# Designing an antibody Fv against a Campylobacter concisus relaxase domain

The target is a relaxase/mobilization nuclease domain-containing protein from Campylobacter concisus, possibly just one domain of it. Its site comprises a loop, the following helix and a neighbouring strand.

Target: MLVKFLRTYTGGGLGSINYLLNERKAAGTARVIKGDENLTRAIIKGITYKQKTCFGVLSFEEKYDFLTEEQKLKIIKDFERALLGEYMLERTNVLWVEHSDKDGRLELNFLIPKR

Starting Fv: VH: DVQLQESGPSLVKPSQTLSLTCSVTGDSITSKNWSWIRKFPGNRLEYMGYVQYGGNTAYNPSLKSRISITRDTSKNQYYLDLNSVTTEDTATYYCANYRGAYWGQGTLVTVSA VL: DIVLTQSPATLSVTPGNSVSLSCRASQSVYKVLHWYQQKSHESPRLLIKFANQRQSGIPSRFSGSGSGTDFTLSINSVETEDFGMYFCQQLVKSPHTFGGGTKLEIK

Structure prediction before any mutation:
Amino acid sequence: MLVKFLRTYTGGGLGSINYLLNERKAAGTARVIKGDENLTRAIIKGITYKQKTCFGVLSFEEKYDFLTEEQKLKIIKDFERALLGEYMLERTNVLWVEHSDKDGRLELNFLIPKR
Amino acid sequence: DVQLQESGPSLVKPSQTLSLTCSVTGDSITSKNWSWIRKFPGNRLEYMGYVQYGGNTAYNPSLKSRISITRDTSKNQYYLDLNSVTTEDTATYYCANYRGAYWGQGTLVTVSA
Amino acid sequence: DIVLTQSPATLSVTPGNSVSLSCRASQSVYKVLHWYQQKSHESPRLLIKFANQRQSGIPSRFSGSGSGTDFTLSINSVETEDFGMYFCQQLVKSPHTFGGGTKLEIK
């Protein structure tokens, strides 16, 4: 498992959501695994900062089927706790999108509206 | 094309062990996670457990220590053992991959004296 | 265990009409909910995965929606081949429970 933090697209983070979902949903290689796309868009639209989101990916060598959904959700929860800490964990909205378009390998992408 | 086929006895006596085999063709058993599911009379489906690609297992707590799911990667097969069966274990047993895209045809097992 | 409650238990429909089947979870399953069709003497057939993604080979008249605890399977213009049992399954927490099913039958 590799952790990468990615550049935010121009457009204040909405470009990041579009990147995560648009064409890949049509091809069946992306899905929201945790969080709410519409809520995330709404929160981003309300942010006045220039850099509105934290964006990154957990990349795996394994295929998207190697982990159960329980295991994926546990990894997600453990990562959120490590990244945000106990106090901010309950106060932060995180959108998680699974990708499998890179040779079927599992990627867990995360997008966090700042604050 | 991935195919699954269950095999084993159709009749088992109470207190015995029910043993079933799932034969997998068209894919390596180590490339996916595999499940056992059963359907009781009256159309109730019960998830029994799974074995992961790396060999780890998880079981339905309602089956406690009666259940064992194992595999043989050289034969490309995985197995169900259910100990100490009663007539309430009478059901159609299915093997399937974890995500549910591939299912065997099902095998009816009757537990009767 | 997460309980999935399907309603109605039986749905009678004339071919050509549209229907919606409900599955409600006792706690959030996010979008990790699958829909299956099972006809008499056949194995379950995956229709919809992850609440809203049609499985390959499934006709476009089948669609799914929902998130959290409330989920719907919709069948537009029911065909005679669509009659049978429909089950939902959650894969969030072991055991990966199934709903009690909805029987779709000809009116």
């Amino acid at each position: 498992m590799l952790v990468k933090f990615l550049r935010t697209y121009t457009g204040g983070g909405l470009g990041s959501i579009n990147y995560l979902l648009n064409e890949r949903k049509a091809a069946g290689t992306a899905r929201v695994i945790k969080g709410d796309e519409n809520l995330t868009r709404a929160i981003i639209k309300g942010i006045t900062y220039k850099q509105k989101t934290c964006f990154g990916v957990l990349s795996f060598e394994e295929k998207y089927d190697f982990l159960t959904e329980e295991q994926k959700l546990k990894i997600i929860k453990d990562f959120e706790r490590a990244l945000l800490g106990e106090y901010m964990l309950e106060r932060t909205n995180v959108l998680w999108v699974e990708h499998s378009d890179k040779d079927g390998r599992l990627e867990l992408n995360f997008l966090i509206p700042k604050r | 094309d991935v195919q699954l086929q269950e095999s084993g006895p159709s009749l088992v006596k109470p207190s015995q062990t029910l043993s079933l085999t799932c034969s997998v063709t068209g894919d390596s058993i180590t490339s996916k996670n595999w499940s056992w599911i059963r359907k009781f009379p009256g159309n109730r489906l019960e998830y029994m457990g799974y074995v992961q690609y790396g060999g780890n297992t998880a079981y339905n707590p309602s089956l406690k220590s009666r259940i064992s799911i194992t595999r043989d990667t050289s034969k490309n097969q995985y197995y169900l053992d259910l100990n100490s069966v009663t007539t309430e274990d009478t059901a159609t047993y299915y093997c399937a991959n974890y995500r549910g895209a591939y299912w065997g045809q099902g095998t009816l097992v009757t537990v009767s004296a | 265990d997460i309980v999935l409650t399907q309603s109605p238990a039986t749905l009678s429909v004339t071919p050509g009409n549209s229907v919606s089947l409900s599955c409600r979870a006792s706690q959030s399953v996010y979008k990790v909910l699958h829909w299956y069709q099972q006809k008499s003497h056949e194995s379950p057939r995956l229709l919809i995965k992850f609440a809203n993604q049609r499985q390959s080979g499934i006709p476009s008249r089948f669609s799914g929606s929902g998130s959290g605890t409330d989920f719907t399977l919709s069948i537009n213009s029911v065909e005679t081949e669509d009659f049978g049992m429909y089950f939902c399954q959650q894969l969030v927490k072991s055991p990966h429970t199934f709903g009690g099913g909805t029987k779709l039958e000809i009116k």

The target loop spans Tyr64 to Thr68, the helix presents Glu69, Glu70, Gln71, Leu73 and Lys77, and the strand contributes Arg31 to Lys34. Binder residues are marked heavy or light, and unmarked residues are the target's. Numbering is sequential along each chain, not by an antibody scheme. All structures and binding changes here are computed, not measured.

## The loop and the strand

If heavy Y50F/R99T is introduced, the predicted verdict is a large impairment of binding. In the starting design, heavy Tyr50 rests on Thr68, while heavy Arg99 lies against Tyr64 and Asp65 and forms salt bridges with Glu69 and Glu98. The mutant gives up a hydroxyl and a charge, but it cannot be placed reliably, so their separate costs are unknown.

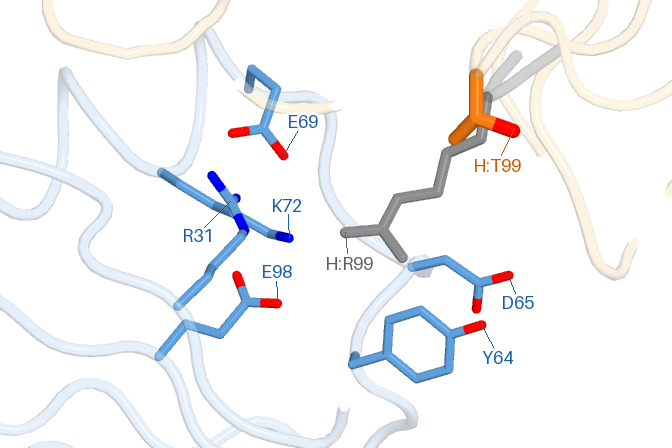
Heavy R99T near Tyr64, Asp65 and Glu69, with the old side chain gray, the new one orange and target residues blue. Here and below, any dashes link polar atoms that lie close in one sampled model; the text goes by what most predictions agree on, which may be fewer bonds.

Next is light Y30G/F50L, and predicted affinity falls sharply. Light Tyr30 covers Lys34 and Leu73, and light Phe50 covers Arg31 and Glu69, so each ring bridges strand and helix. No dependable pose emerges, plausibly because glycine and leucine cannot replace those broad surfaces.

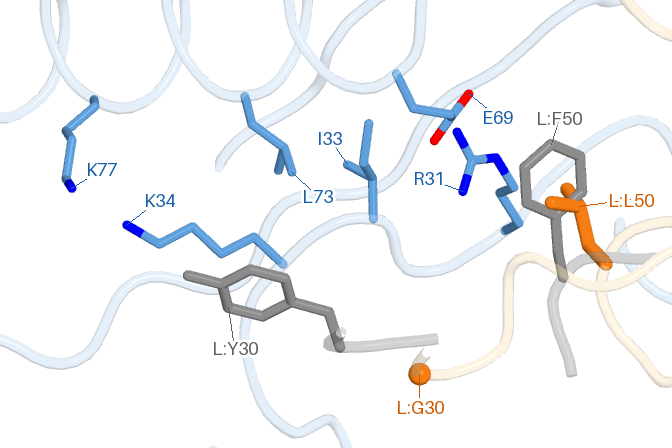
Light Y30G/F50L beside Arg31, Lys34, Glu69 and Leu73.

## Around Glu69 and Phe66

Light V32F likely disfavors complex formation, and strongly. Light Val32 sits against Glu69, and although the mutant's binding mode is uncertain, a phenyl ring may simply be too bulky there.

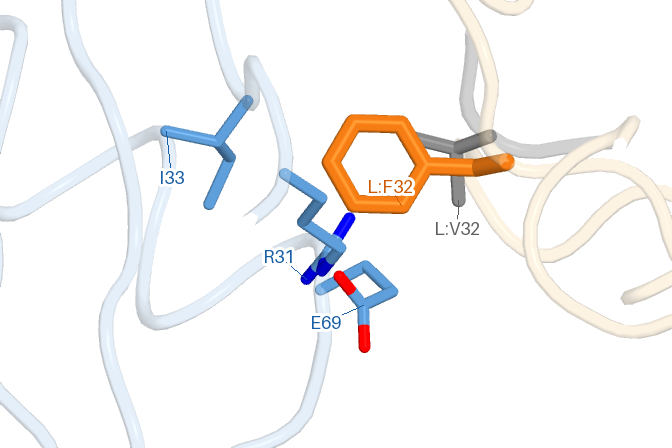
Light V32F with Arg31, Ile33 and Glu69.

After heavy Y53Q/light V32N, the binder is expected to gain affinity, and this mutant becomes the running best. Heavy Gln53 keeps the tyrosine's contact with Phe66 and adds a hydrogen bond to the Asp65 backbone. Light Asn32 still meets Glu69, offering a small polar group beside the carboxylate. Nearby, light Leu91 now reaches Glu69, and light Ser94 gains a hydrogen bond to Glu70. Either change could be responsible.

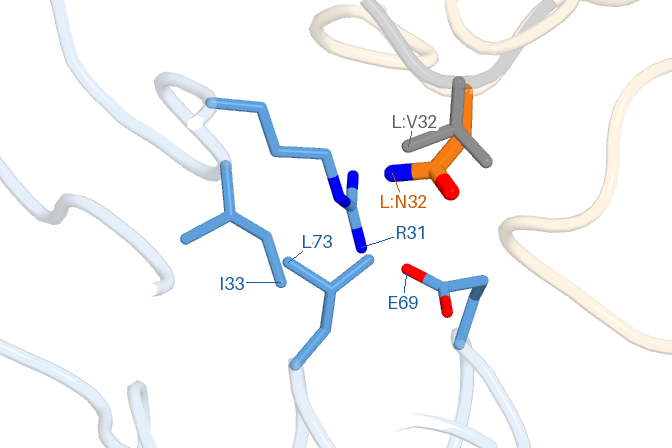
Light V32N with Arg31, Ile33, Glu69 and Leu73.

The complex bearing light N32Y/V92H is likely far looser than with the running best. Rings replace compact side chains against Glu69 and Leu73, and no convincing pose results. Crowding would fit the earlier phenylalanine result at light position 32, though the histidine may contribute.

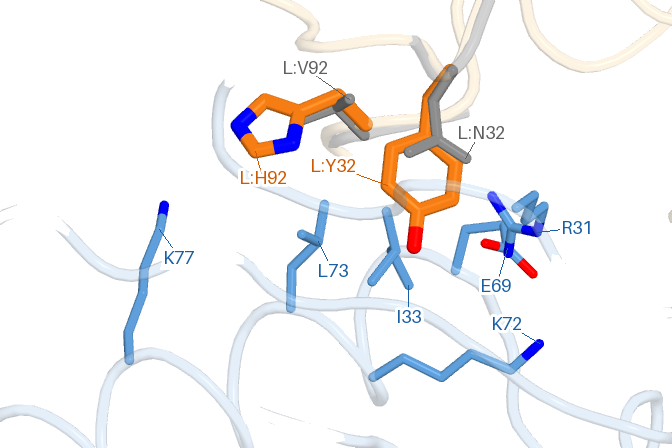
Light N32Y/V92H laid onto the earlier design's pose, near Glu69 and Leu73.

## Thr68 and its neighbours

With heavy Y50W/R99K, the computed verdict is severe impairment. Tryptophan enlarges the ring on Thr68, while lysine keeps the charge that pairs with Glu69 but loses arginine's flat guanidinium. Without a trustworthy structure, neither can be singled out.

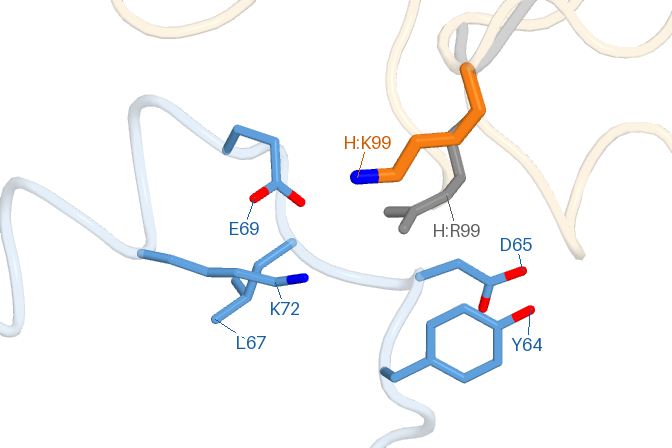
Heavy R99K laid onto the earlier design's pose, near Tyr64, Asp65 and Glu69.

For heavy Q52E/Q53Y, modelled affinity worsens greatly. Heavy Gln52 touches Thr68 and hydrogen-bonds to Gln71, and glutamate would put a charge there with no donor group. Restoring tyrosine also removes the amide that bonds to the Asp65 backbone. Both explanations are tentative, since the pose is unresolved.

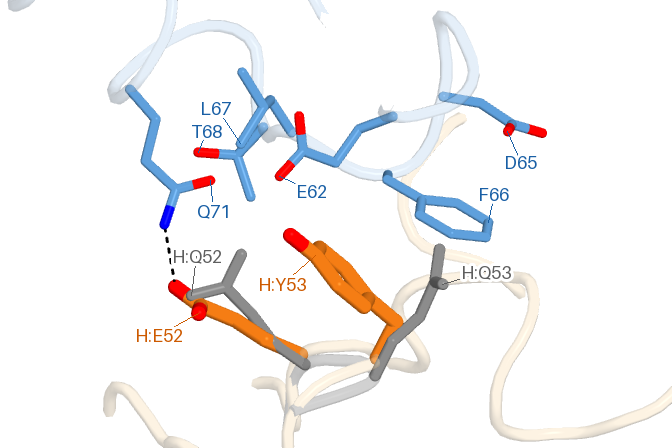
Heavy Q52E/Q53Y with Asp65, Phe66, Thr68 and Gln71.

## Between Arg31 and the helix

Heavy R99Y/light F50Y likely leaves complex formation about the same, so the running best stays. Heavy Tyr99 trades the Glu69 salt bridge for hydrogen bonds to Glu69, Lys72 and the Leu67 backbone. Light Tyr50 keeps its packing and bonds to Arg31 and Glu69, and heavy Lys32 pairs with Asp65. Losses may offset these gains, including heavy Gln53's backbone bond and light Tyr30's contact with Lys34.

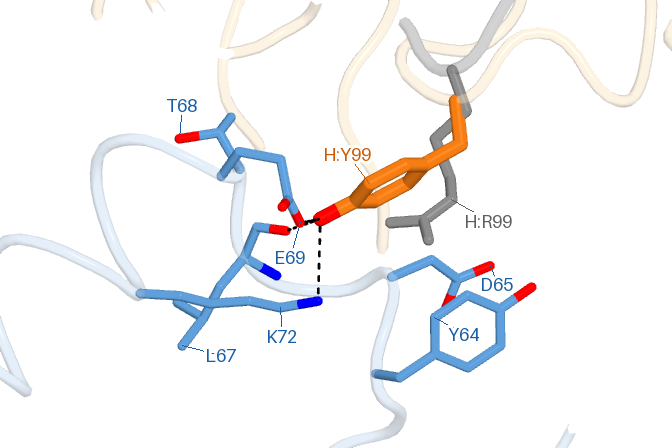
Heavy R99Y among Asp65, Leu67, Glu69 and Lys72.

After light F50T/V92T, the binder shows a predicted loss in affinity. Light Thr92 still contacts Leu73, but light Thr50 reaches only Arg31, no longer Glu69. A light Ser94 bond to Glu70 also disappears, and new contacts elsewhere apparently do not compensate.

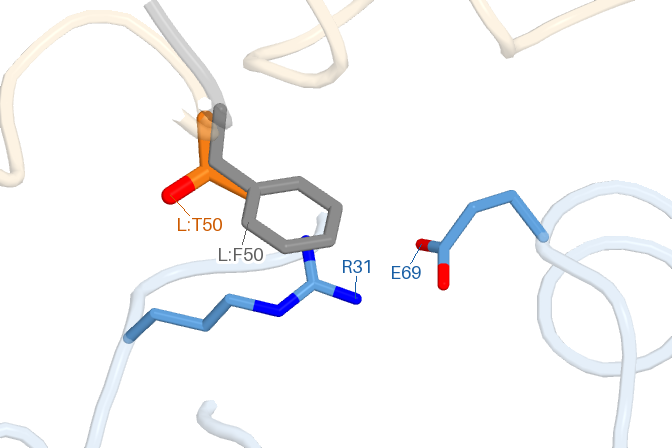
Light F50T with Arg31 and Glu69.

The modelled complex bearing heavy Y98M/light F50A is much looser than with the running best. Heavy Met98 preserves the contact with Thr68, whereas light Ala50 leaves Glu69 and only grazes Arg31. That again suggests light position 50 needs a ring, although losing the heavy-chain tyrosine may matter too.

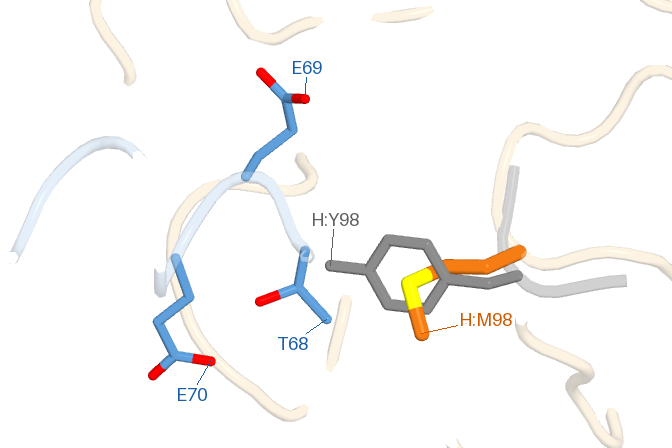
Heavy Y98M with Thr68, Glu69 and Glu70.

## From the strand across to Gln71

If heavy Y50E/light Y30T goes in, binding is predicted to suffer badly. Light Tyr30 in the running best bonds to Lys77 as well as covering Lys34 and Leu73, a span threonine is unlikely to match. Heavy Glu50 swaps the ring on Thr68 for a charge near acidic Glu70. Repulsion is plausible, but the mutant has no reliable placement.

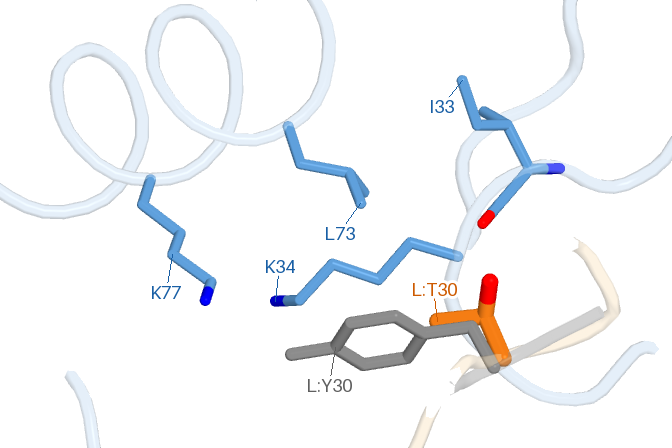
Light Y30T laid onto the earlier design's pose, near Lys34, Leu73 and Lys77.

Next comes heavy R99Q/light K31I, with computed affinity much worse. Glutamine cannot form the Glu69 salt bridge, but neither can the tyrosine tolerated earlier, and light Lys31 only brushes target Val32. The pose is uncertain, and these contacts do not explain so large a loss.

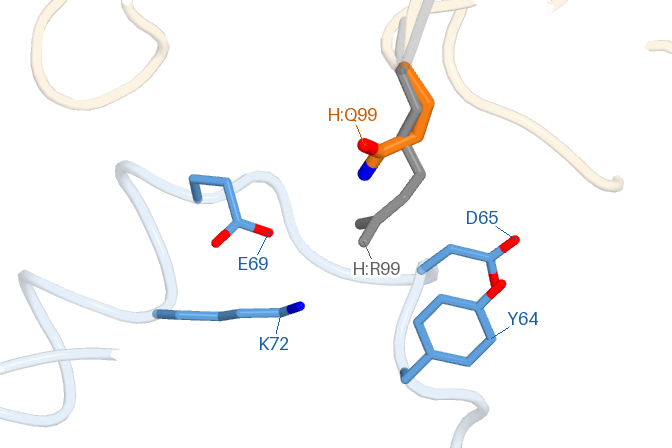
Heavy R99Q with Tyr64, Asp65, Glu69 and Lys72.

Heavy Y50V/Q52N likely disfavors complex formation by a wide margin. Both original side chains lie against Thr68, and heavy Gln52 also bonds to Gln71. The shorter replacements may fail to reach, though there is no firm structure to check.

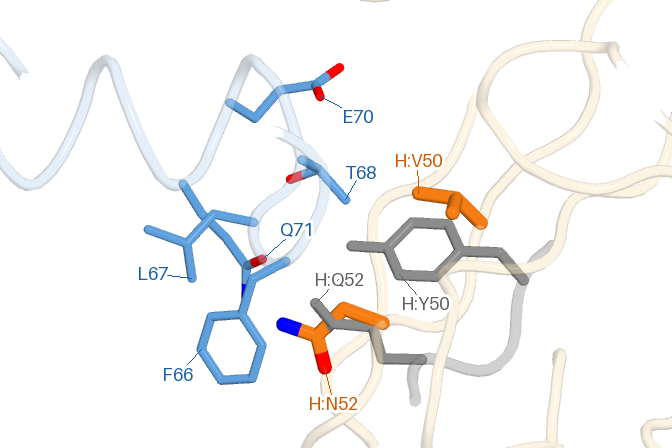
Heavy Y50V/Q52N around Thr68, Glu70 and Gln71.

## Beside Glu70

After heavy Y50H/light S94D, expect lower affinity than with the running best. Heavy His50 stays on Thr68. Light Asp94 keeps its backbone bond to Glu70 but replaces serine's side-chain bond with a like charge, which probably repels. Heavy Asn33 also loses its bond to the Phe66 backbone.

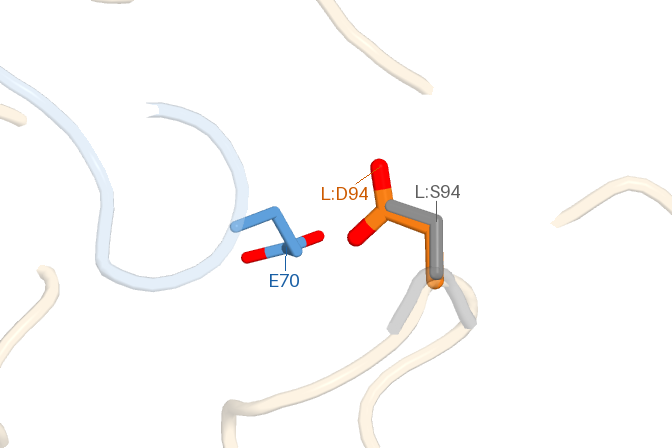
Light S94D beside Glu70.

The complex bearing light Q53I/S94L is predicted to be tighter, and both changes join the running best. Light position 53 only skims Arg31 before and after. Light Leu94 gives up serine's bonds to Glu70, but heavy Tyr98 and light His96 now bond to that carboxylate, and light Lys31 settles against target Val32. The benefit may therefore be indirect.

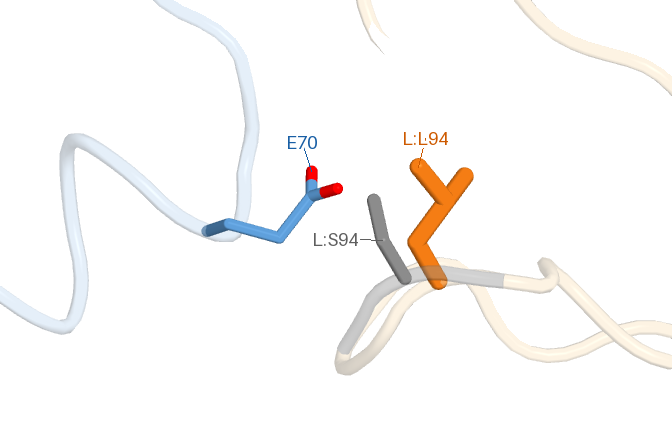
Light S94L beside Glu70.

## The flanks of the helix

With light Y30L/F50L, the modelled verdict is a large impairment. Leucine is hydrophobic, but it lacks both the hydroxyl that bonds to Lys77 and the flat faces that lie against Lys34, Leu73, Arg31 and Glu69. No credible pose is found, suggesting hydrophobicity alone is insufficient at one or both positions.

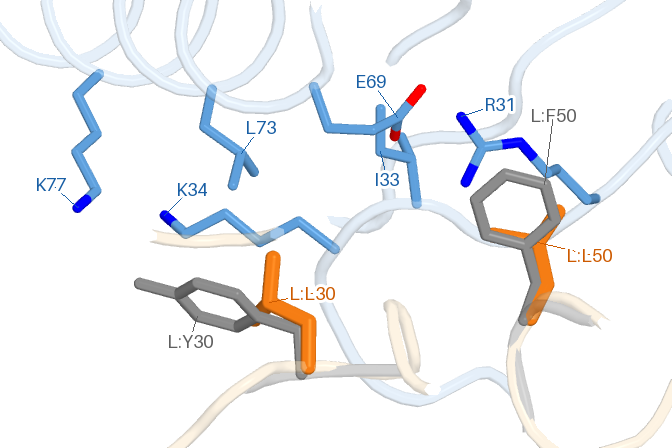
Light Y30L/F50L laid onto the earlier design's pose, near Arg31, Lys34, Glu69 and Leu73.

For heavy R99L alone, predicted affinity improves, and the change is kept. Arginine pairs with Glu69 but also sits near the positive Arg31 and Lys72. Leucine makes only glancing contact with Tyr64 and Asp65. Meanwhile, heavy Tyr50 gains packing and a hydrogen bond with Glu70, as light His96 loses its packing there. Relief of repulsion may help, but it cannot be the whole story, because the mutants with neutral threonine, glutamine or tyrosine, each alongside another change, bring no gain.

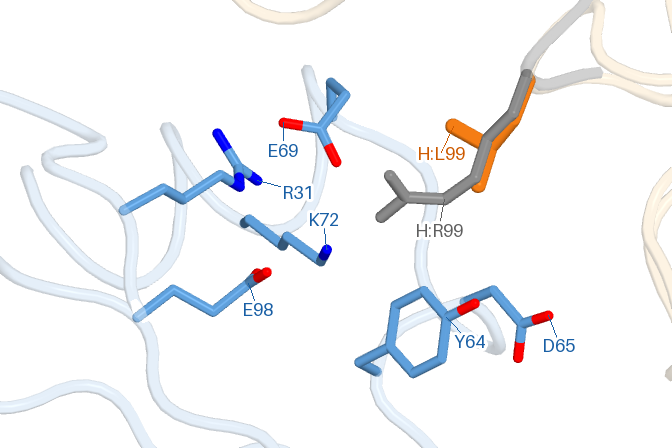
Heavy R99L among Arg31, Tyr64, Asp65, Glu69 and Lys72.

## The whole interface

The best design carries heavy Y53Q/R99L and light V32N/Q53I/S94L. It is predicted to bind far better than the start, with a confidently modelled interface.

Final Fv: VH: DVQLQESGPSLVKPSQTLSLTCSVTGDSITSKNWSWIRKFPGNRLEYMGYVQQGGNTAYNPSLKSRISITRDTSKNQYYLDLNSVTTEDTATYYCANYLGAYWGQGTLVTVSA VL: DIVLTQSPATLSVTPGNSVSLSCRASQSVYKNLHWYQQKSHESPRLLIKFANIRQSGIPSRFSGSGSGTDFTLSINSVETEDFGMYFCQQLVKLPHTFGGGTKLEIK

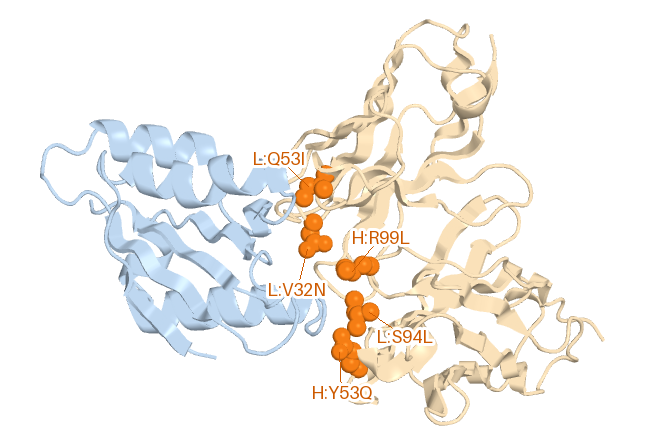
The final complex, with the target pale blue, the binder pale orange and side chains that differ from the start as orange spheres.

The predictions favor aromatic rings bridging strand and helix: light Tyr30 over Lys34 and Leu73, and light Phe50, or perhaps tyrosine, over Arg31 and Glu69. They also favor keeping heavy Tyr50 and heavy Tyr98, which flank Thr68 and join light His96 in bonding to Glu70. Amides suit the polar edges, with heavy Asn33 and heavy Gln53 on the loop backbone, heavy Gln52 on Gln71 and light Asn32 on Glu69. Leucine is preferred to arginine at heavy position 99, and light Ile53 and light Leu94 are favored as a pair.

The predictions argue against bulk at light position 32, acidic side chains near Glu70, and trimming the aromatic contacts. Most of these preferences come from paired changes, and only light V32F and heavy R99L isolate a single position.